The target was a bacterial type II toxin-antitoxin system antitoxin of the MqsA family, possibly a single domain of it. Its site combined a cysteine-bearing loop region, strands rich in glutamate and a partly hydrophobic helical face. The binder was a 115-residue nanobody (VHH), numbered sequentially along its chain. All structures and binding outcomes described here were computed, and none was measured in an assay.

Target sequence: MTCGICGETTTDGHVTVTLERGRTVAVFRGVPAQVCPQCGEEWVDGEDAKRLDAALAKLVEAGVQVDVRDYAAAA

Starting nanobody: QVQLVESGGGLVQAGGSLRLSCAASGFTDSYNRSAWYRQAPGKEREWVAAIRIDDGTTKYADSVKGRFTISRDNAKNTVYLQMNSLKPEDTAVYYCYVSNLERYWGQGTQVTVSA

In silico complex, binder last:
Amino acid sequence: MTCGICGETTTDGHVTVTLERGRTVAVFRGVPAQVCPQCGEEWVDGEDAKRLDAALAKLVEAGVQVDVRDYAAAA
Amino acid sequence: QVQLVESGGGLVQAGGSLRLSCAASGFTDSYNRSAWYRQAPGKEREWVAAIRIDDGTTKYADSVKGRFTISRDNAKNTVYLQMNSLKPEDTAVYYCYVSNLERYWGQGTQVTVSA
Repeated sequence: MTCGICGETTTDGHVTVTLERGRTVAVFRGVPAQVCPQCGEEWVDGEDAKRLDAALAKLVEAGVQVDVRDYAAAA
Repeated sequence: QVQLVESGGGLVQAGGSLRLSCAASGFTDSYNRSAWYRQAPGKEREWVAAIRIDDGTTKYADSVKGRFTISRDNAKNTVYLQMNSLKPEDTAVYYCYVSNLERYWGQGTQVTVSA
């Protein structure tokens, strides 16, 4: 795809996404993303982004302070 | 409300230095990447430098390597751009940028480098 910020062609990759909300820190390893080789921007698909946000919301609701996991796209 | 506030811009003679600051406030979530972009009159916005917050990895555009340094003060939630050996070609509005899943831009700060 084309990077929406700098216009460079992205490459397929997997990235670590670290999300923090309130007292909760969630780390998701191996998230599929398009990575811009120029500016380093990471473009996560909308479906994956929704899953990550939902997972974070559950951790916050449960009072989890730190959670580290491998990302499962179709769990 | 989410805000990115740039400061440190101004007028400087060629060969001089400036340090830009970007203070982040109002976030309910954290961000993992921060960057500086710039836009000169009549030109497209261009990337200048980036830093990953989690491991401190930095990257620079070729046009600024060796002259500019991006850094972060985690305690202050502030990102800096130290600009040395400034050239008239560095004249632009400099924008702070942060991202994780959502992306935010600052309002911009003017840097003018006179010959």

Each candidate was made from, and compared with, the best design so far, termed the parent. Substitutions were always in the binder.

## Candidate 1: D29E and R52H

Binder Asp29 (CDR1) and Arg52 (CDR2) formed salt bridges with target Arg21 and Glu42, respectively. With D29E and R52H, the candidate scored below the parent. It had no reliable pose. Histidine, shorter and mostly neutral, may have failed to replace the arginine, although the two effects could not be separated.

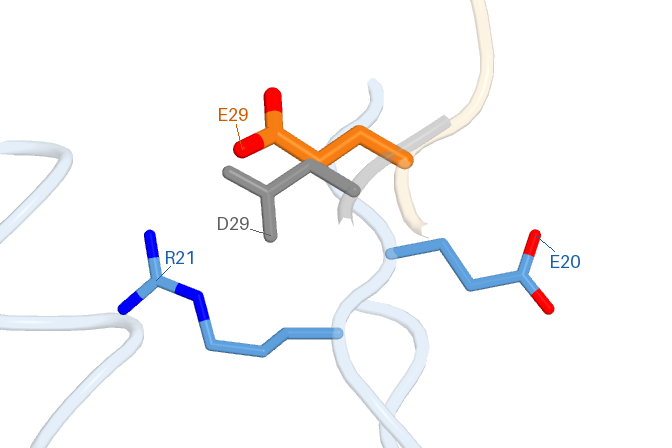
D29E near target Glu20 and Arg21, with the old side chain in gray, the new in orange and target residues in blue. Dashes in these pictures mark polar contacts in a single prediction; the discussion ignores those that don't recur across predictions.

## Candidate 2: R103S

R103S replaced a CDR3 arginine that paired with target Glu41, lay against Trp43 and hydrogen-bonded to the Glu42 backbone. Predicted affinity fell. The binder could not be placed with confidence, probably because serine has neither the charge nor the reach for these interactions.

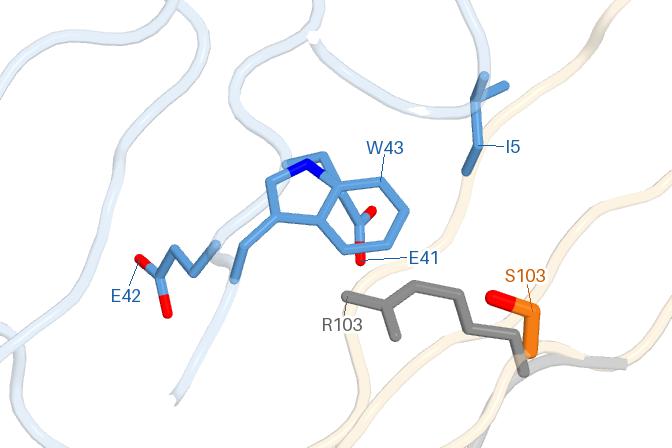
R103S, overlaid on the parent's pose, with target Ile5, Glu41, Glu42 and Trp43.

## Candidate 3: K59V and S99N

K59V altered a CDR2 lysine hydrogen-bonded to the backbone of target Pro37 and Gln38, and S99N a CDR3 serine bonded to target Glu41. The pair was inferior by the score. No dependable pose emerged. Valine cannot donate a side-chain hydrogen bond and asparagine is bulkier than serine, so either could have been responsible.

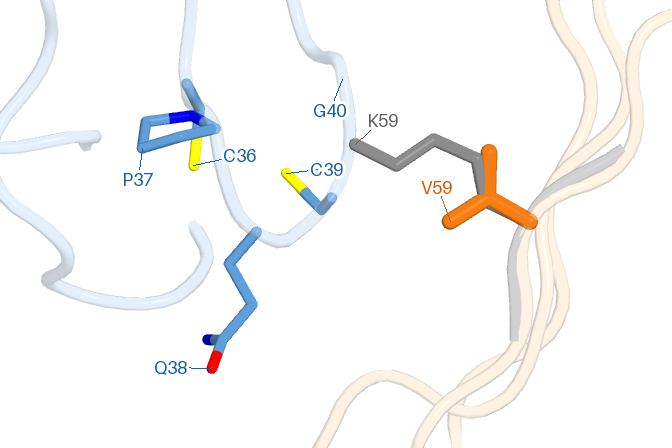
K59V, overlaid on the parent's pose, beside target residues Cys36 to Gly40.

## Candidate 4: T57I

Thr57 in CDR2, changed by T57I, had no persistent contact with the target. The modelled interface deteriorated. The binding pose became uncertain, a result the contacts did not explain.

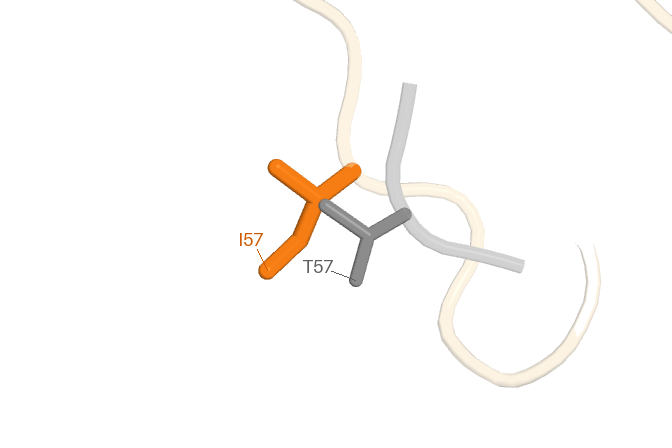
T57I, with no target residue close enough to be drawn.

## Candidate 5: R33Y and E102Y

R33Y replaced a CDR1 arginine that formed a salt bridge with target Glu41 and both touched Gly40 and bonded to its backbone. E102Y replaced a CDR3 glutamate without a stable partner. Predicted affinity rose, and this candidate became the parent.

Binder Tyr33 lay across target Cys39, Gly40 and Glu41, hydrogen-bonding to the Cys39 backbone, while Tyr102 both contacted and bonded to target Asp53. Binder Trp47 gained target Ile5 and Cys6, and Arg52 bonded to the Gly40 backbone, whereas binder Lys59 and Asn100 lost their backbone hydrogen bonds. Tyrosine's broad ring and hydroxyl plausibly suited both sites, but neither substitution could be credited alone.

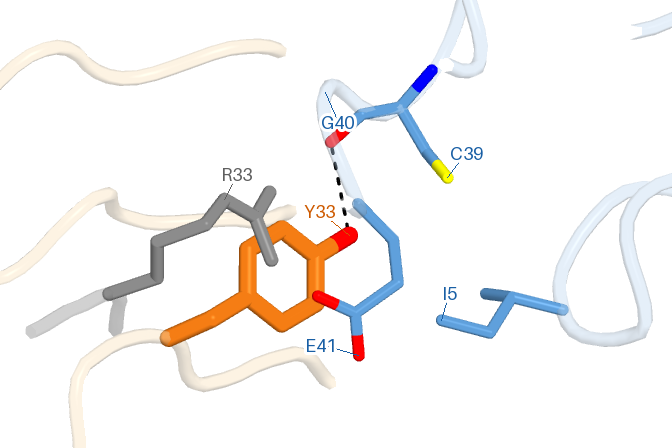
R33Y with target Ile5, Cys39, Gly40 and Glu41.

## Candidate 6: D55T and T57I

D55T and T57I changed two CDR2 residues that did not steadily engage the target. The candidate scored above the parent and replaced it. Neither new residue made a lasting contact. Removing a negative charge may have helped near an acidic target, but T57I had been unfavorable alone in the starting design, and its contribution here was unresolved.

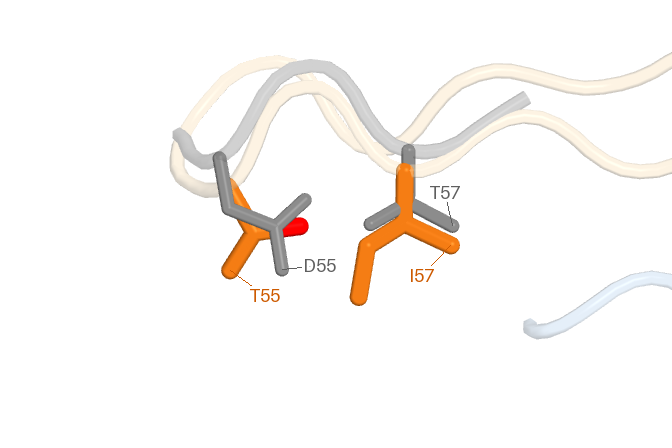
D55T and T57I, with no target residue within drawing distance.

## Candidate 7: Y102D

Y102D replaced the tyrosine that rested on and hydrogen-bonded to target Asp53. Predicted affinity fell sharply. Asp102 found no steady partner, and contact with target Ile5 shifted from binder Trp47 to Tyr37. This single substitution showed the tyrosine's predicted value: aspartate lacks its ring and donor hydroxyl, and may also have repelled target Asp53.

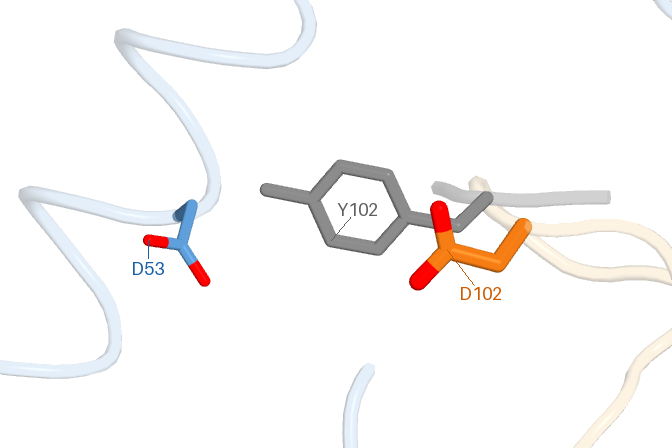
Y102D beside target Asp53.

## Candidate 8: Y33Q and R103K

Y33Q removed the ring covering target Cys39 to Glu41, and R103K changed the arginine engaging target Glu41 and Trp43. The modelled interface deteriorated severely. No pose was convincing. Lysine preserved the charge, so the loss of the aromatic ring, the flat guanidinium group or both was the likelier cause.

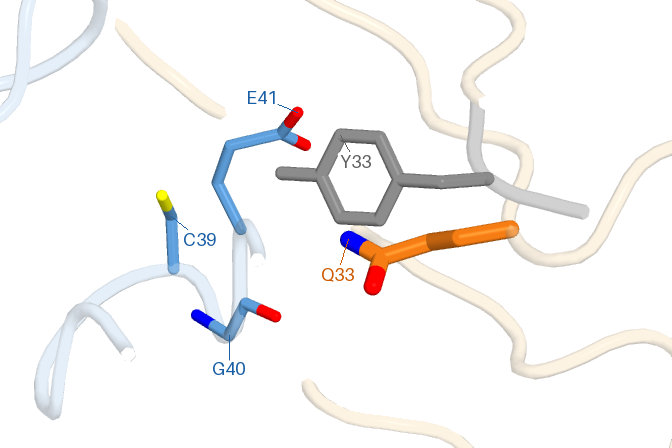
Y33Q with target Cys39, Gly40 and Glu41.

## Candidate 9: Y31I

Y31I concerned a CDR1 tyrosine with no regular target contact. The candidate was superior by the score and was carried forward. Ile31 likewise made none, but its neighbor Ser30 gained a further hydrogen bond to the backbone of target Glu20. The branched side chain may have acted indirectly, by shaping the loop.

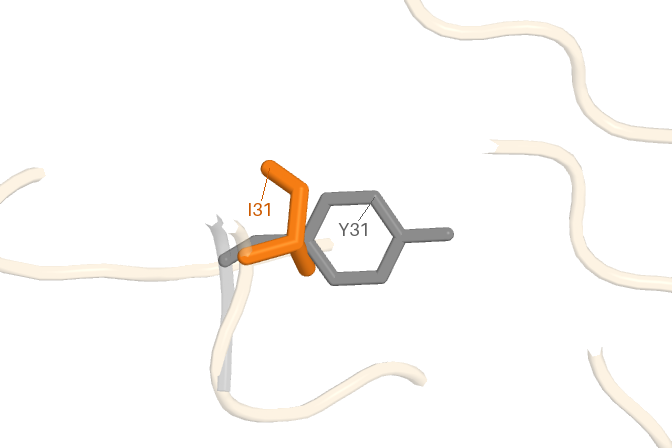
Y31I, with no target residue near enough to appear.

## Candidate 10: D29G and Y33N

D29G removed the partner of target Arg21, and Y33N replaced the tyrosine now spanning target Ile5 and Cys39 to Glu41. This candidate scored far below the parent. Its placement was unreliable, plausibly because CDR1 had given up both a salt bridge and a large packing surface.

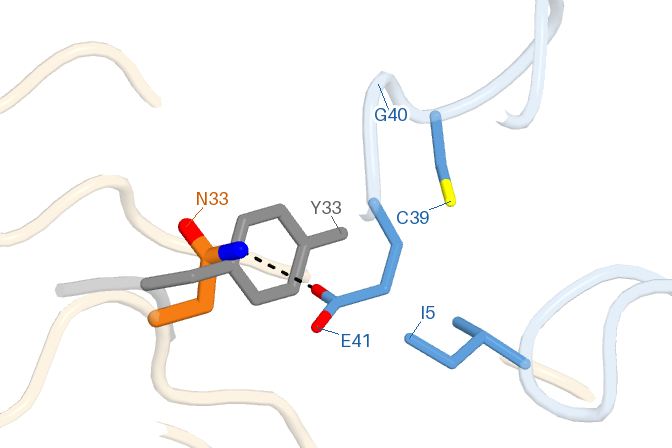
Y33N with target Ile5, Cys39, Gly40 and Glu41.

## Candidate 11: D29A and S30G

D29A and S30G changed adjacent CDR1 residues, bound respectively to target Arg21 and the Glu20 backbone. There was a large fall in predicted affinity. Ala29 only grazed target Glu20, Arg21 and Leu56, while Gly30 kept the backbone-to-backbone bond but not serine's additional one. Lost polar contacts and a more flexible loop were both possible causes.

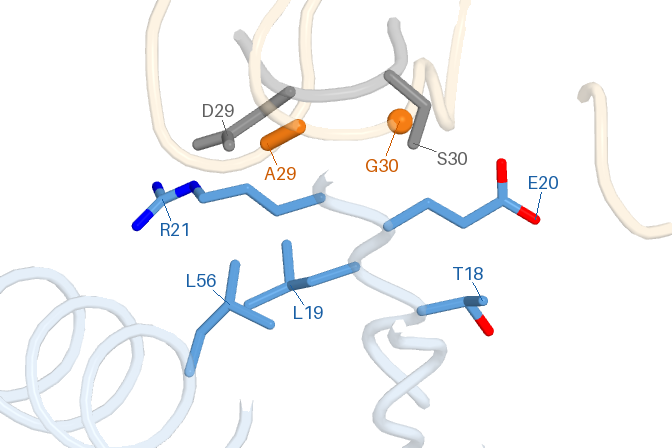
D29A and S30G with target Thr18, Leu19, Glu20, Arg21 and Leu56.

## Candidate 12: A50I and K59S

In CDR2, Ala50 lightly touched target Cys39, and Lys59 now lay against Cys39 and Gly40. A50I with K59S was markedly inferior by the score. The pose could not be established. Isoleucine may have crowded the target loop, or serine may have been too short to support it.

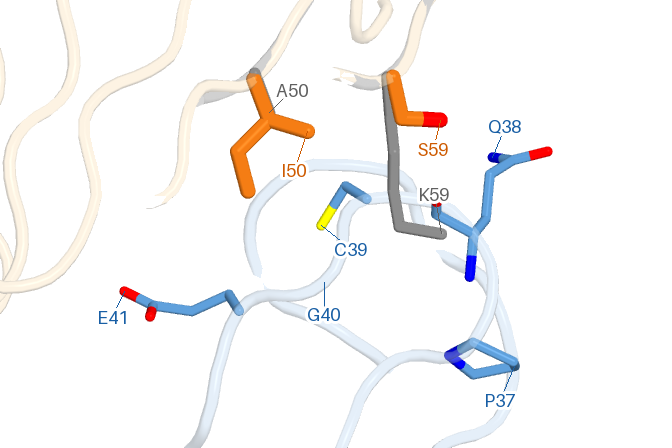
K59S and A50I, overlaid on the parent's pose, beside target residues Pro37 to Glu41.

## Candidate 13: D29Y and Y102K

D29Y replaced the aspartate paired with target Arg21, and Y102K the tyrosine on target Asp53. The candidate scored below the parent. Tyr29 traded the salt bridge for packing against target Leu19, Arg21 and Leu56. Lys102 made no stable contact, suggesting that an opposite charge was not enough to engage target Asp53.

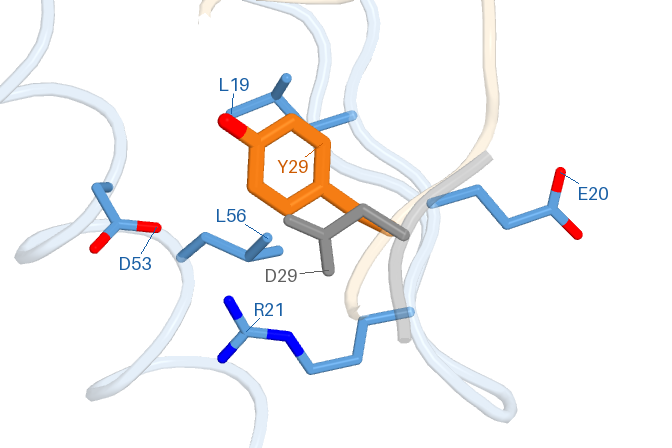
D29Y with target Leu19, Glu20, Arg21, Asp53 and Leu56.

## Candidate 14: R52H and R103N

R52H and R103N replaced two arginines. Binder Arg52 paired with target Glu41 and Glu42 and bonded to the Gly40 backbone, while Arg103 engaged target Glu41, Trp43 and the Glu42 backbone. Predicted affinity fell steeply. No credible pose remained, probably because the acidic strand had lost both of its positively charged partners.

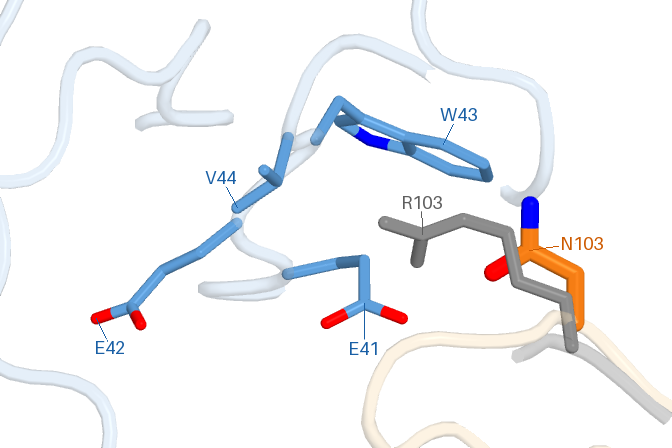
R103N, overlaid on the parent's pose, with target Glu41, Glu42, Trp43 and Val44.

## Candidate 15: T28S and D29E

T28S changed a CDR1 threonine that brushed target Glu20 to Gly22, and D29E lengthened the partner of target Arg21. The modelled interface deteriorated. Yet Glu29 kept the salt bridge, the Ser28 backbone bonded to target Arg21, and binder Asn100 regained its bond to the backbone of target Thr18. These contacts did not account for the decline.

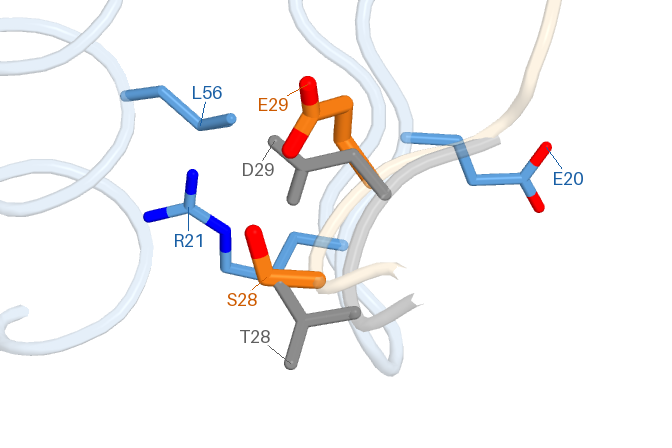
D29E and T28S with target Glu20, Arg21 and Leu56.

## Candidate 16: L101V

L101V shortened a CDR3 leucine nestled against target Leu19, Ala49, Leu52 and Asp53. By the score, the candidate was greatly inferior. Val101 retained target Leu19 and Ala49 but no longer reached Leu52 or Asp53. This largely hydrophobic patch evidently needed leucine's length as well as its nonpolar character.

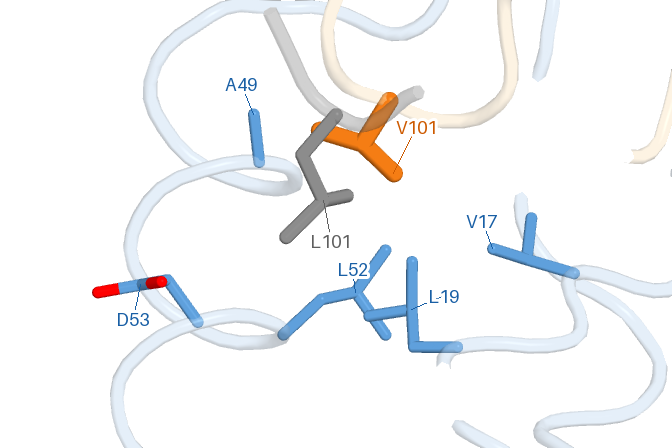
L101V with target Val17, Leu19, Ala49, Leu52 and Asp53.

## Candidate 17: R103N

R103N, this time alone, replaced the arginine contacting target Glu41, Glu42 and Trp43. The candidate scored far below the parent. Its pose was again indeterminate, so this substitution could have sufficed for the decline in candidate 14. Like serine, asparagine was presumably too short and lacked the necessary charge.

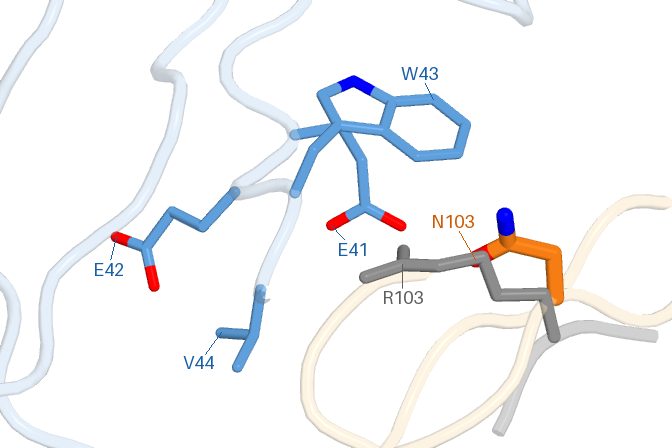
R103N alone, overlaid on the parent's pose, beside target residues Glu41 to Val44.

## Candidate 18: I53T and I57S

I53T and I57S made two CDR2 positions polar, neither of which had a consistent target contact. Predicted affinity was essentially unchanged, and the parent was retained. The new residues also stayed unengaged, although binder Ser30 lost a bond to the backbone of target Glu20. Isoleucine thus appeared dispensable at both positions.

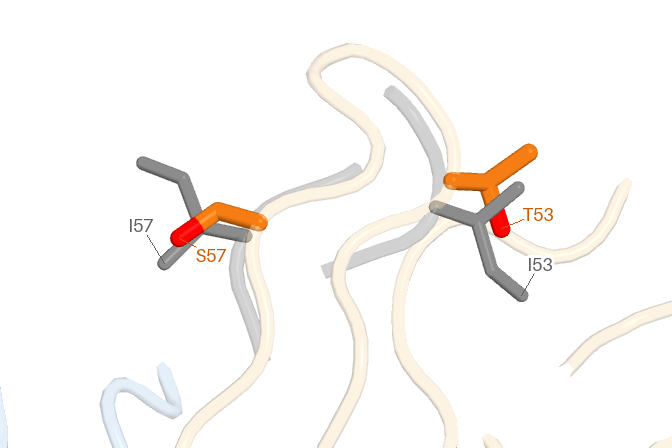
I53T and I57S, with no target residue close enough to be shown.

## Candidate 19: Y33R and Y102E

Y33R and Y102E restored the starting residues in place of the tyrosines contacting target Ile5, Cys39 to Glu41, and Asp53. The modelled interface deteriorated greatly. The binder had no well-defined pose, although the starting design had adopted one with these same residues. The tyrosine pair therefore seemed at least as important after the later substitutions as before.

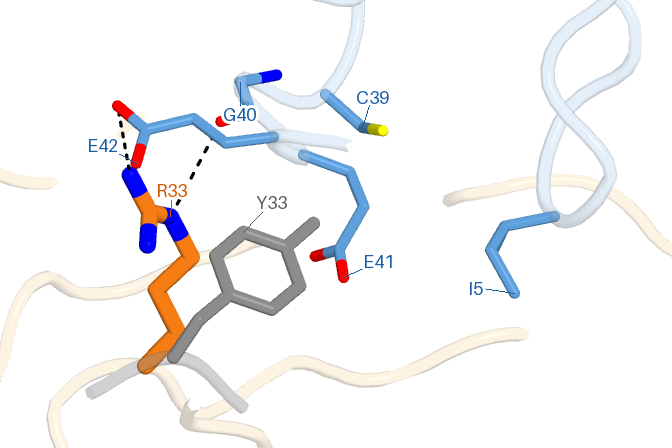
Y33R with target Ile5, Cys39, Gly40, Glu41 and Glu42.

## The final design

The best design was candidate 9, which carried Y31I, R33Y, D55T, T57I and E102Y. It scored far above the starting nanobody, and its interface was predicted with moderate confidence.

Final sequence: QVQLVESGGGLVQAGGSLRLSCAASGFTDSINYSAWYRQAPGKEREWVAAIRIDTGITKYADSVKGRFTISRDNAKNTVYLQMNSLKPEDTAVYYCYVSNLYRYWGQGTQVTVSA

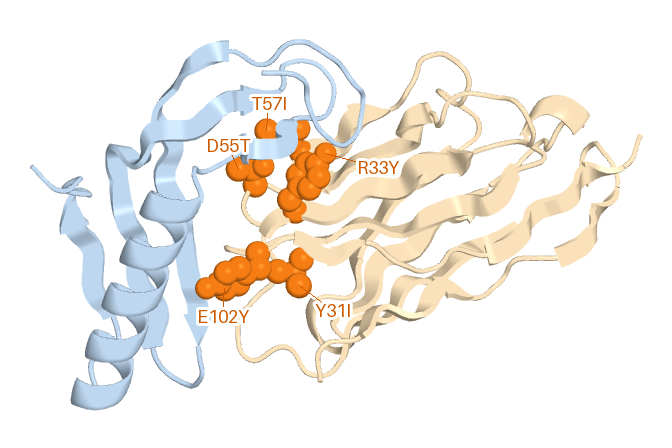
The final complex, with the target in pale blue, the binder in pale orange and side chains differing from the start as orange spheres.

The predictions favored a binder that met the target's acidic Glu41 and Glu42 with arginines at positions 52 and 103, supported by hydrogen bonds from Tyr97 and Ser99 to Glu41. They favored binder Tyr33 and framework Trp47 over the target's Ile5 and Cys39 region, with Lys59 alongside. Against the helix, they favored leucine at 101 for the hydrophobic patch and tyrosine at 102 for target Asp53. In CDR1, Asp29 and Ser30 held target Arg21 and the Glu20 backbone, and isoleucine was preferred to tyrosine at 31.

Single substitutions gave the clearest evidence of what to avoid: a shorter side chain at 101, aspartate at 102, and small neutral residues at 103. Replacements at 29, 33, 52 and 59 in these favored residues' stead also lowered predicted affinity, but only ever in combination, so their individual importance was less certain.